Biochemist: The surface to cover on this target, a phosphoribosyltransferase domain-containing protein from Micromonosporaceae, combines helix, an exposed strand and the loops around them. The binder is a 67-residue minibinder. These are the two chains.
Target: MTSRTAQRTFTHRRVLRLTAHAYEQAVNLLAREVTNRIGPIEAIIGIANGGVPLSHSLAARLDARVLRVDAQHNPTDTIYTQATGHVTLDLRPLTTVLRDTRLLGNVLLVDDICGTGATIDALYPRLIPYLWAGSVVHTAVLCRNTGADYNPHLWIWDTDDWVHFPWEAPLPIATPVEDLAVPDTAQHH
Starting binder: MIKRIDFIYVETKNGRYTVALLETDDDGGRTIIEEYTDLTEEEVKKLKEELESEGYEVTEYKIKIPF

Here is the predicted structure of the unmutated complex.
């Protein structure tokens, strides 16, 4: 079967839980990999909402400015819900901060999950007017869903089920969970 | 290997365009290698045709001015 539209893969066996401790370790790992493979970062652009905590955690380690863009897939975000494929983007949080300036250097787009890649694909061309020639756009996420057709530059986990992040509301008590263990190295493109 | 280039253009004022060219490296980084400003629509078409004649696989993105 040839897939024309990527969809997130959920096995429905358990929720993959990212504990606060594992998150901290994963951010340290991801920041080290960014430094080693890319170098200095001029700006980190967090894709809201899930990418915002990660963008601030990474910026603290990388000494980079933080910018934000908003993205919406559909009006309902229920566990295991597939995205509609339609992405509504709002760049005003970024353009309000930049005004009439443009970025020069390495720019890192971050999100918590790369589900299908649709958000990154929609966002990428719209950022270019705000970058000077010579700038490079990179991507990093914590989790790449195994159903994605897109590989970020850097990611930590390949995931095949729902991921619960430490900033989210607690899971129902009877939820089957598996805690994510931080690997020795990040995965890369 | 096919040479690939992203061709991103936006109308910046009536009948005038800015074009940015980007190449993707082996690690997935996308570099803005050139920018052309104040082109007419005919100049945009000519630039794309020139790239294609040089053997580039051109992926075209037409974008709107952000709000």
């Amino acid at each position: 079967m040839t897939s024309r539209t990527a969809q997130r893969t959920f096995t429905h066996r358990r929720v993959l839980r990212l504990t606060a401790h594992a998150y901290e370790q994963a951010v340290n790992l991801l920041a080290r990999e960014v430094t080693n493979r890319i170098g200095p970062i001029e700006a980190i652009i967090g894709i809201a909402n899930g990418g915002v905590p990660l963008s601030h955690s990474l910026a603290a380690r990388l000494d980079a400015r933080v910018l934000r863009v908003d993205a919406q897939h559909n009006p309902t975000d229920t566990i295991y819900t597939q995205a509609t494929g339609h992405v509504t983007l709002d760049l005003r949080p970024l353009t309000t901060v930049l005004r009439d300036t443009r970025l020069l250097g390495n720019v890192l787009l971050v999100d918590d999950i790369c589900g299908t890649g649709a958000t990154i694909d929609a966002l990428y061309p719209r950022l270019i007017p705000y970058l000077w020639a010579g700038s490079v756009v990179h991507t990093a996420v914590l989790c790449r869903n195994t159903g994605a057709d897109y590989n970020p530059h850097l990611w930590i986990w390949d995931t095949d089920d729902w991921v619960h992040f430490p900033w989210e509301a607690p899971l129902p008590i009877a939820t089957p969970v598996e805690d994510l263990a931080v690997p020795d190295t990040a995965q890369h493109h | 290997m096919i040479k690939r280039i992203d061709f991103i253009y936006v109308e910046t004022k009536n009948g005038r365009y800015t074009v940015a060219l980007l190449e993707t490296d082996d690690d997935g980084g996308r570099t803005i290698i050139e920018e052309y400003t104040d082109l007419t629509e005919e100049e945009v078409k000519k630039l794309k045709e020139e790239l294609e004649s040089e053997g580039y696989e051109v992926t075209e993105y037409k974008i709107k001015i952000p709000f």
How does the binder sit on that surface?

Structural biologist: Everything here, structures and outcomes alike, is computed; no assay stands behind it. In the predicted complex, binder strand 3 runs along the target strand holding G134 to T139: R30 shares backbone hydrogen bonds with V137, and I32 with G134 and S135. I32 also packs on the target's I128, L131 and A133. Binder residues D6, I8, L22, R30 and Y61 gather around the target's Y124, with I8 and Y61 reaching P125 too. At the edges, E35 forms a salt bridge with the target's R102, and D27 packs on its H153.

Biochemist: Evaluate how Y61F/P66R affects this binder compared with the incumbent. Y61 is on strand 4, P66 in the tail.

Structural biologist: It probably underperforms the incumbent, by a wide predicted margin. Y61 packs on the target's Y124 and P125, while P66 only grazes Y130. For the variant, the model finds no placement it trusts, so there are no new contacts to read. F61 keeps the ring but loses the hydroxyl, which may matter, though the two edits can't be separated.

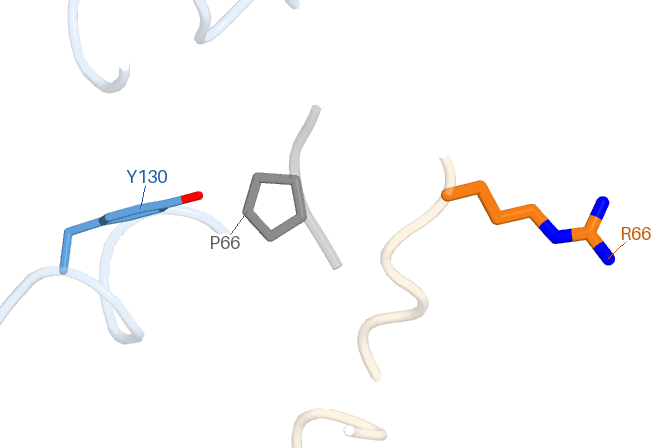
P66R beside the target's Y130, with the variant laid onto the earlier pose; old side chain gray, new one orange, target residues blue. Each close-up shows one of several predicted models, with close polar atoms joined by dashes; some don't hold up in repeat predictions, and the text doesn't count them.

Biochemist: Rate L22I/D27E as a modification to the binder's binding. One is on strand 2, the other in the loop after it.

Structural biologist: Harmful, most likely, and heavily so. L22 packs on the target's Y124 and I128, and D27 on H153; the variant has no reliable predicted pose. Both edits are mild, since I22 stays nonpolar and E27 keeps its negative charge, and the contacts don't explain so large a loss.

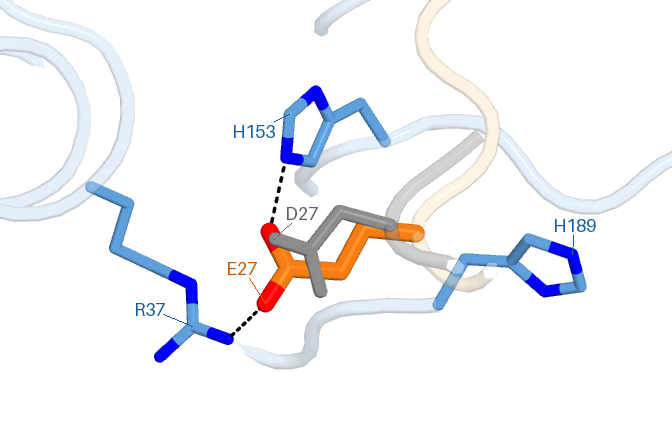
D27E, near the target's R37, H153 and H189.

Biochemist: How does D6N/Y61A change affinity for the target? These sit on strands 1 and 4.

Structural biologist: It probably lowers it, by a large step. D6 hydrogen-bonds to the target's Y124 and packs on it, and Y61 covers Y124 and P125. With N6 and A61, the predicted docking is lost. Alanine is probably too small to cover what tyrosine did, but N6 also gives up a charge, so the blame stays shared.

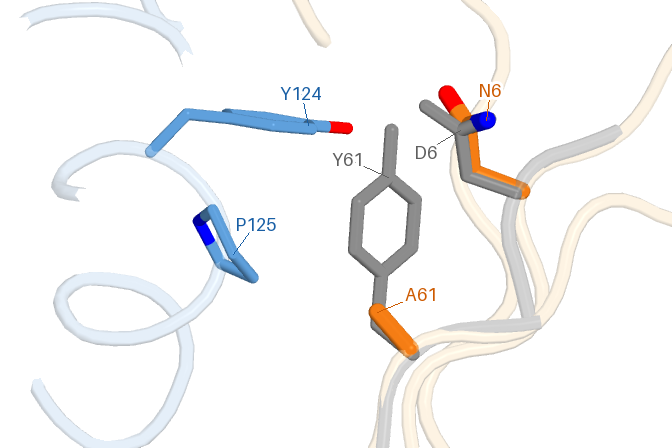
D6N and Y61A at the target's Y124 and P125, with the variant laid onto the earlier pose.

Biochemist: Does the Y61M/P66A variant bind the target less well than the incumbent?

Structural biologist: Yes, less well, and the predicted gap is large. Y61's packing on the target's Y124 and P125 has no dependable replacement, and neither does P66's slight touch on Y130. M61 is nonpolar but has neither ring nor hydroxyl, a plausible cost at a site facing an aromatic residue.

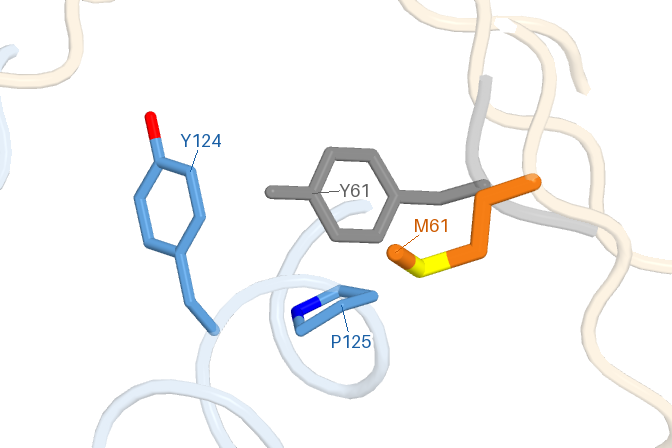
Y61M at the target's Y124 and P125.

Biochemist: Which better describes the R30Y/F67Y variant: a stronger binder than the incumbent, or a weaker one? R30 is mid-strand 3; F67 is the final residue.

Structural biologist: A weaker one, by far, in the predictions. R30 packs on the target's Y124 and pairs through its backbone with V137, whereas F67 has no lasting contact. The variant's position can't be predicted with confidence. That draws attention to position 30, but nothing in the contacts says why tyrosine should cost so much.

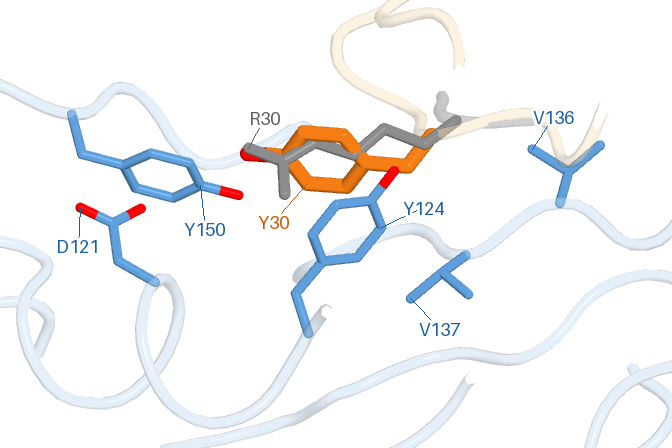
R30Y, near the target's D121, Y124, V136, V137 and Y150.

Biochemist: Give me a call on R30A/F67I: keep, cut, or indifferent?

Structural biologist: Cut; binding is predicted to worsen greatly. R30's packing on the target's Y124 and its backbone pairing with V137 are not recovered in any trusted pose. A30 probably leaves Y124 poorly covered. F67 had no steady contact to lose, though I67 can't be cleared.

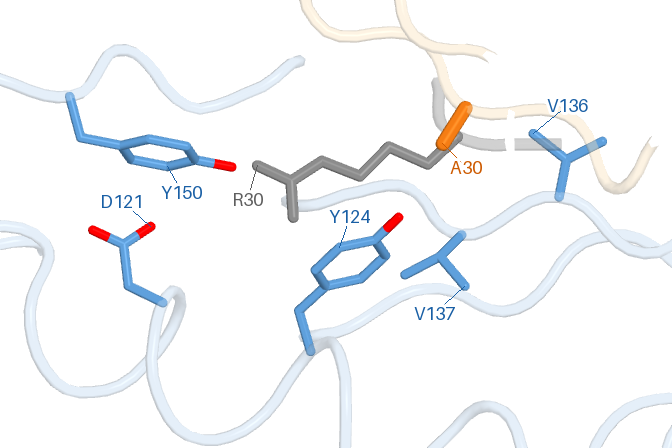
R30A, near the target's D121, Y124, V136, V137 and Y150, with the variant laid onto the earlier pose.

Biochemist: Evaluate how D26A/P66S affects this binder compared with the incumbent. Both residues are in loops.

Structural biologist: It probably underperforms the incumbent, again by a large predicted margin. D26 merely brushes the target's H189, and P66 its Y130. The variant still ends up without a credible pose, and contacts this thin don't explain why.

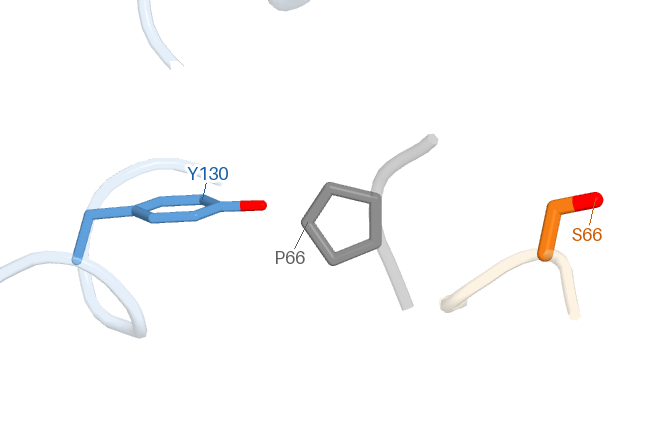
P66S beside the target's Y130, with the variant laid onto the earlier pose.

Biochemist: Rate R30W/I32V as a modification to the binder's binding. Both are on strand 3.

Structural biologist: Harmful, most likely, with a large predicted loss. R30 packs on the target's Y124; I32 packs on I128, L131 and A133; and both pair with the target strand through their backbones. No confident arrangement survives. V32 is still nonpolar and W30 offers more surface, so the old contacts don't account for the failure.

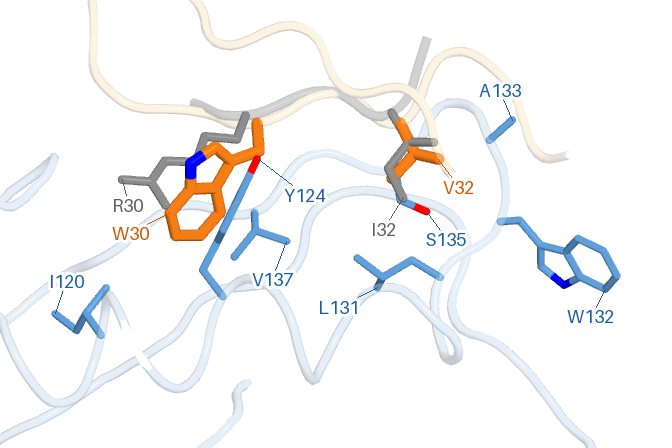
R30W and I32V, near the target's I120, Y124, L131, W132, A133, S135 and V137.

Biochemist: How does D26W/D27E change affinity for the target?

Structural biologist: It probably lowers it, and substantially. D26 scarcely meets the target's H189, while D27 packs on H153; the variant gives no pose worth reading. W26 replaces a small charged side chain with a large, mostly nonpolar one, which may suit this edge poorly. D27E has now been in two failed pairs, but never alone.

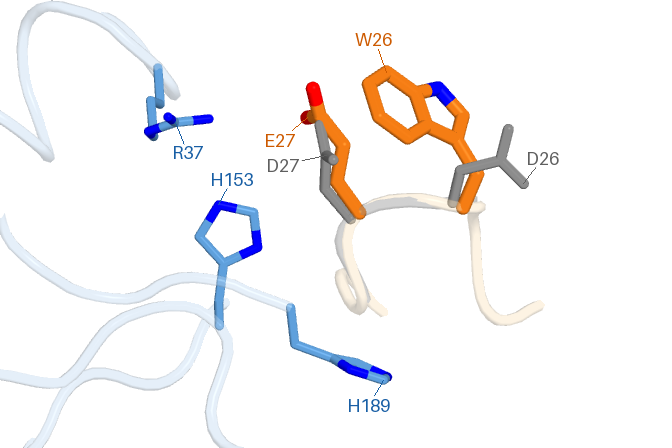
D26W and D27E, near the target's R37, H153 and H189.

Biochemist: Does the R30E/Y61W variant bind the target less well than the incumbent?

Structural biologist: Yes, less well, by a wide predicted margin. R30 and Y61 both pack on the target's Y124, and Y61 also on P125; the model can't place the variant securely. E30 reverses the charge beside an aromatic ring, a likely handicap, but W61 changes the same neighborhood.

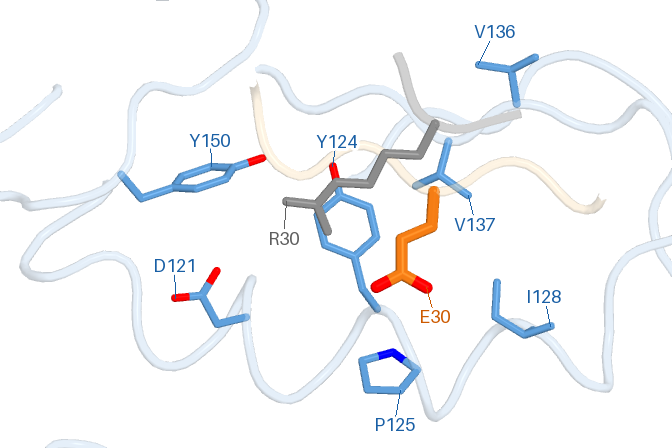
R30E, near the target's D121, Y124, P125, I128, V136, V137 and Y150.

Biochemist: Which better describes the L22V/R30W variant: a stronger binder than the incumbent, or a weaker one?

Structural biologist: A stronger binder, by a large predicted margin, so it becomes the incumbent. W30 packs on the target's L109, I120, Y124, V137 and T139 and keeps the backbone pairing with V137. V22 holds L22's contacts with Y124 and I128. D27 gains a hydrogen bond to H153, while I63 loses its packing on P129. The broad aromatic side chain probably suits this largely nonpolar patch. Still, R30W failed alongside I32V, so its partners seem to matter, and L22V's share is unknown.

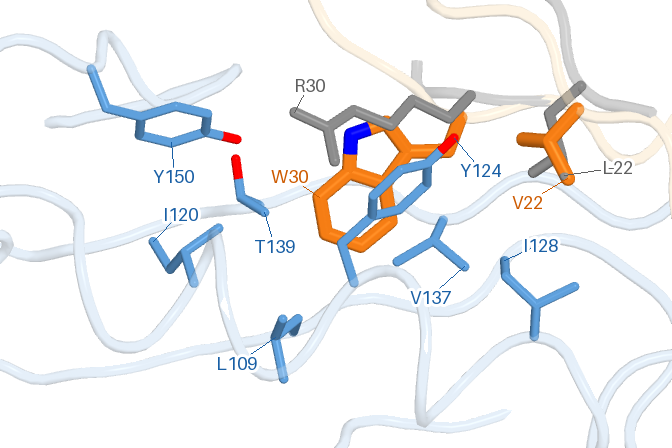
L22V and R30W, near the target's L109, I120, Y124, I128, V137, T139 and Y150.

Biochemist: With V22 and W30 now in place, give me a call on T31W/I32Y: keep, cut, or indifferent?

Structural biologist: Cut; binding is predicted to worsen, plainly though not drastically. W31 packs on the target's V136, just as T31 did. Y32 keeps I128, L131 and A133, trading S135 for W132, and W30 adds Y150. Meanwhile D6 no longer packs on Y124, and D27 loses H153 altogether. The added bulk probably costs more at those edges than it earns in the middle.

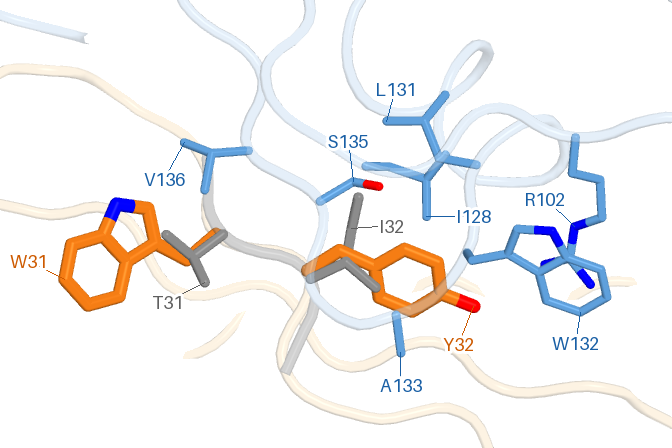
T31W and I32Y, near the target's R102, I128, L131, W132, A133, S135 and V136.

Biochemist: Evaluate how W30M/I32L affects this binder compared with the incumbent.

Structural biologist: It probably underperforms the incumbent, by a clear margin. M30 still packs on the target's Y124 and V137 but gives up L109, I120 and T139. L32 exchanges S135 for W132, I63 regains P129, and D27 loses its hydrogen bond to H153. The slimmer methionine likely covers too little, though I32L may contribute.

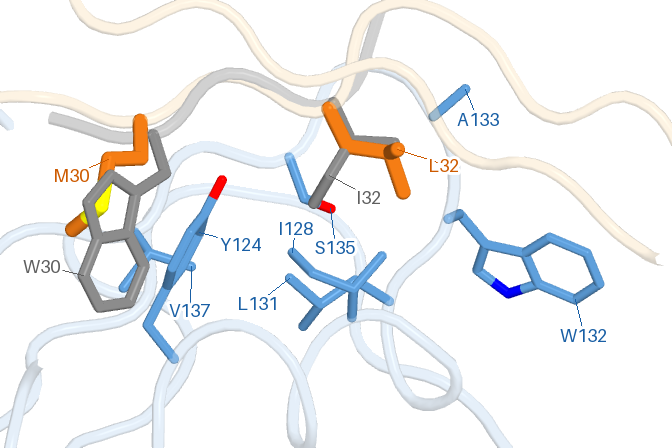
W30M and I32L, near the target's Y124, I128, L131, W132, A133, S135 and V137.

Biochemist: Rate I32L/E35P as a modification to the binder's binding. E35 lies further along strand 3.

Structural biologist: Harmful, most likely, and severely. E35 makes a salt bridge with the target's R102, and I32 anchors the strand center; the variant yields no firm pose. Proline has no charge to offer R102 and tends to disrupt strands. L32 kept a confident pose beside M30, so suspicion leans toward E35P without settling there.

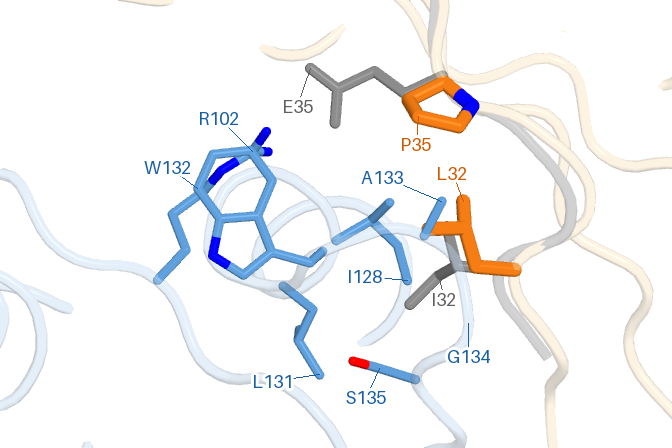
I32L and E35P, near the target's R102, I128, L131, W132, A133, G134 and S135, with the variant laid onto the earlier pose.

Biochemist: How does I32Y/Y61V change affinity for the target?

Structural biologist: It probably lowers it, by a large amount, and the binder is predicted to dock differently. I32's strand pairing gives way to a hydrogen bond from Y32's side chain to the backbone of the target's P125, plus packing on P129. V61 leaves Y124 and P125 for A133. Because Y32 held the original pose beside W31, losing Y61's aromatic ring is the likelier culprit, though not a proven one.

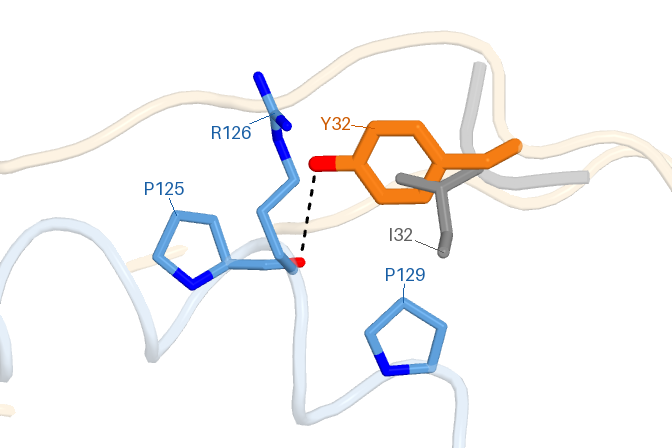
I32Y, near the target's P125, R126 and P129, with the old binder laid onto the new pose.

Biochemist: Does the E34I/I63K variant bind the target less well than the incumbent? These are on strands 3 and 4.

Structural biologist: Yes, less well, and by a lot, as modelled. I63 packs on the target's P125 and R126, while E34 just skims A133; afterward no pose can be trusted. K63 would bring a positive charge up to R126, so repulsion is a reasonable guess, with E34I not excluded.

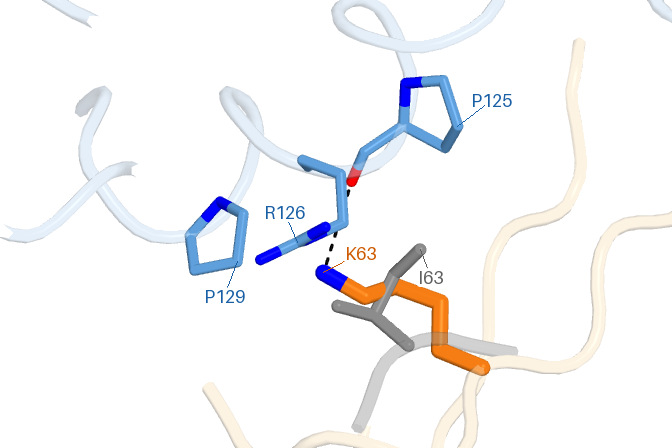
I63K, near the target's P125, R126 and P129.

Biochemist: Which better describes the I32V/I33T variant: a stronger binder than the incumbent, or a weaker one?

Structural biologist: A stronger binder, by a clear predicted margin, and the new incumbent. V32 still packs on the target's I128, L131 and A133 and pairs with G134 and S135, losing only its packing on S135. T33 grazes A133, as I33 did, and I8 drops Y124. The contacts shrink slightly, so they don't explain the gain. I32V failed beside R30W in the starting binder, yet here it is tolerated with W30 and V22 already present.

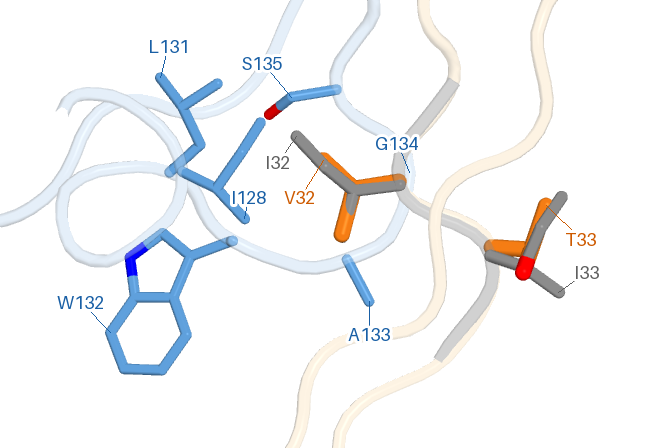
I32V and I33T, near the target's I128, L131, W132, A133, G134 and S135.

Biochemist: With V32 and T33 carried forward, give me a call on A20H/P66E: keep, cut, or indifferent? A20 is on strand 2.

Structural biologist: Keep; binding is predicted to improve clearly, and this variant takes over as the incumbent. A20 only brushes the target's I128, whereas H20 packs on I128 and P129. P66 has no steady contact, whereas E66 forms a salt bridge with R126. Opposite charges make E66 a sensible fit, but the edits came together, so neither earns sole credit.

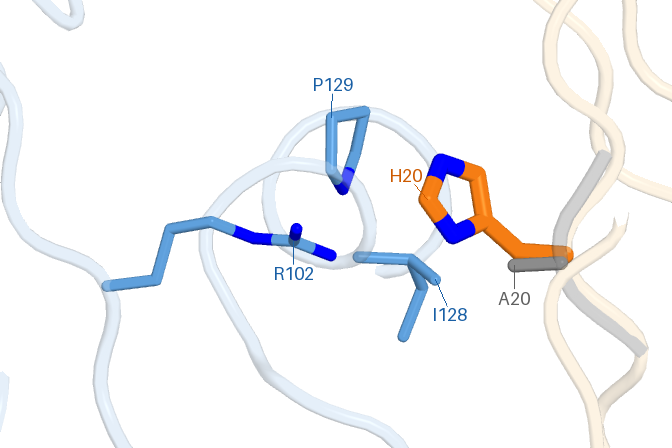
A20H, near the target's R102, I128 and P129.

Biochemist: So which design finishes on top?

Structural biologist: That one, predicted to be far better than the start. It carries A20H, L22V, R30W, I32V, I33T and P66E.
Final binder: MIKRIDFIYVETKNGRYTVHLVETDDDGGWTVTEEYTDLTEEEVKKLKEELESEGYEVTEYKIKIEF

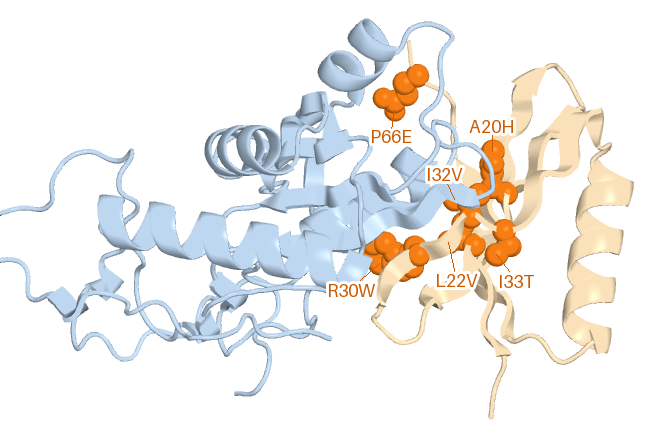
The whole final complex, target pale blue and binder pale orange, with the side chains that differ from the start as orange spheres.

Biochemist: What does this target want from a binder, then?

Structural biologist: The predictions favor a strand paired with the target's G134, S135 and V137, with a broad aromatic at position 30 over I120, Y124, V137 and T139. Arginine is workable there, but methionine, alanine, tyrosine and glutamate all came with losses. Position 32 wants a compact nonpolar side chain, valine or isoleucine, against I128, L131 and A133; leucine and tyrosine appeared only in weaker variants.

Around Y124 and P125, keep Y61: all five replacements tried there fared much worse, though each had a companion edit. Keep D6 for its hydrogen bond to Y124, and a small nonpolar residue such as valine at 22. Position 63 should stay nonpolar, away from lysine's charge near R126.

At the edges, acids facing arginines look useful: E35 toward R102, and E66 toward R126. Arginine, alanine and serine at 66 all sat in failed pairs. H20 appears to add cover on I128 and P129. Avoid proline within the pairing strand, and be wary of changing D26 or D27. Finally, judge edits in context: W30 and V32 failed together in the starting binder, yet both belong to the best design.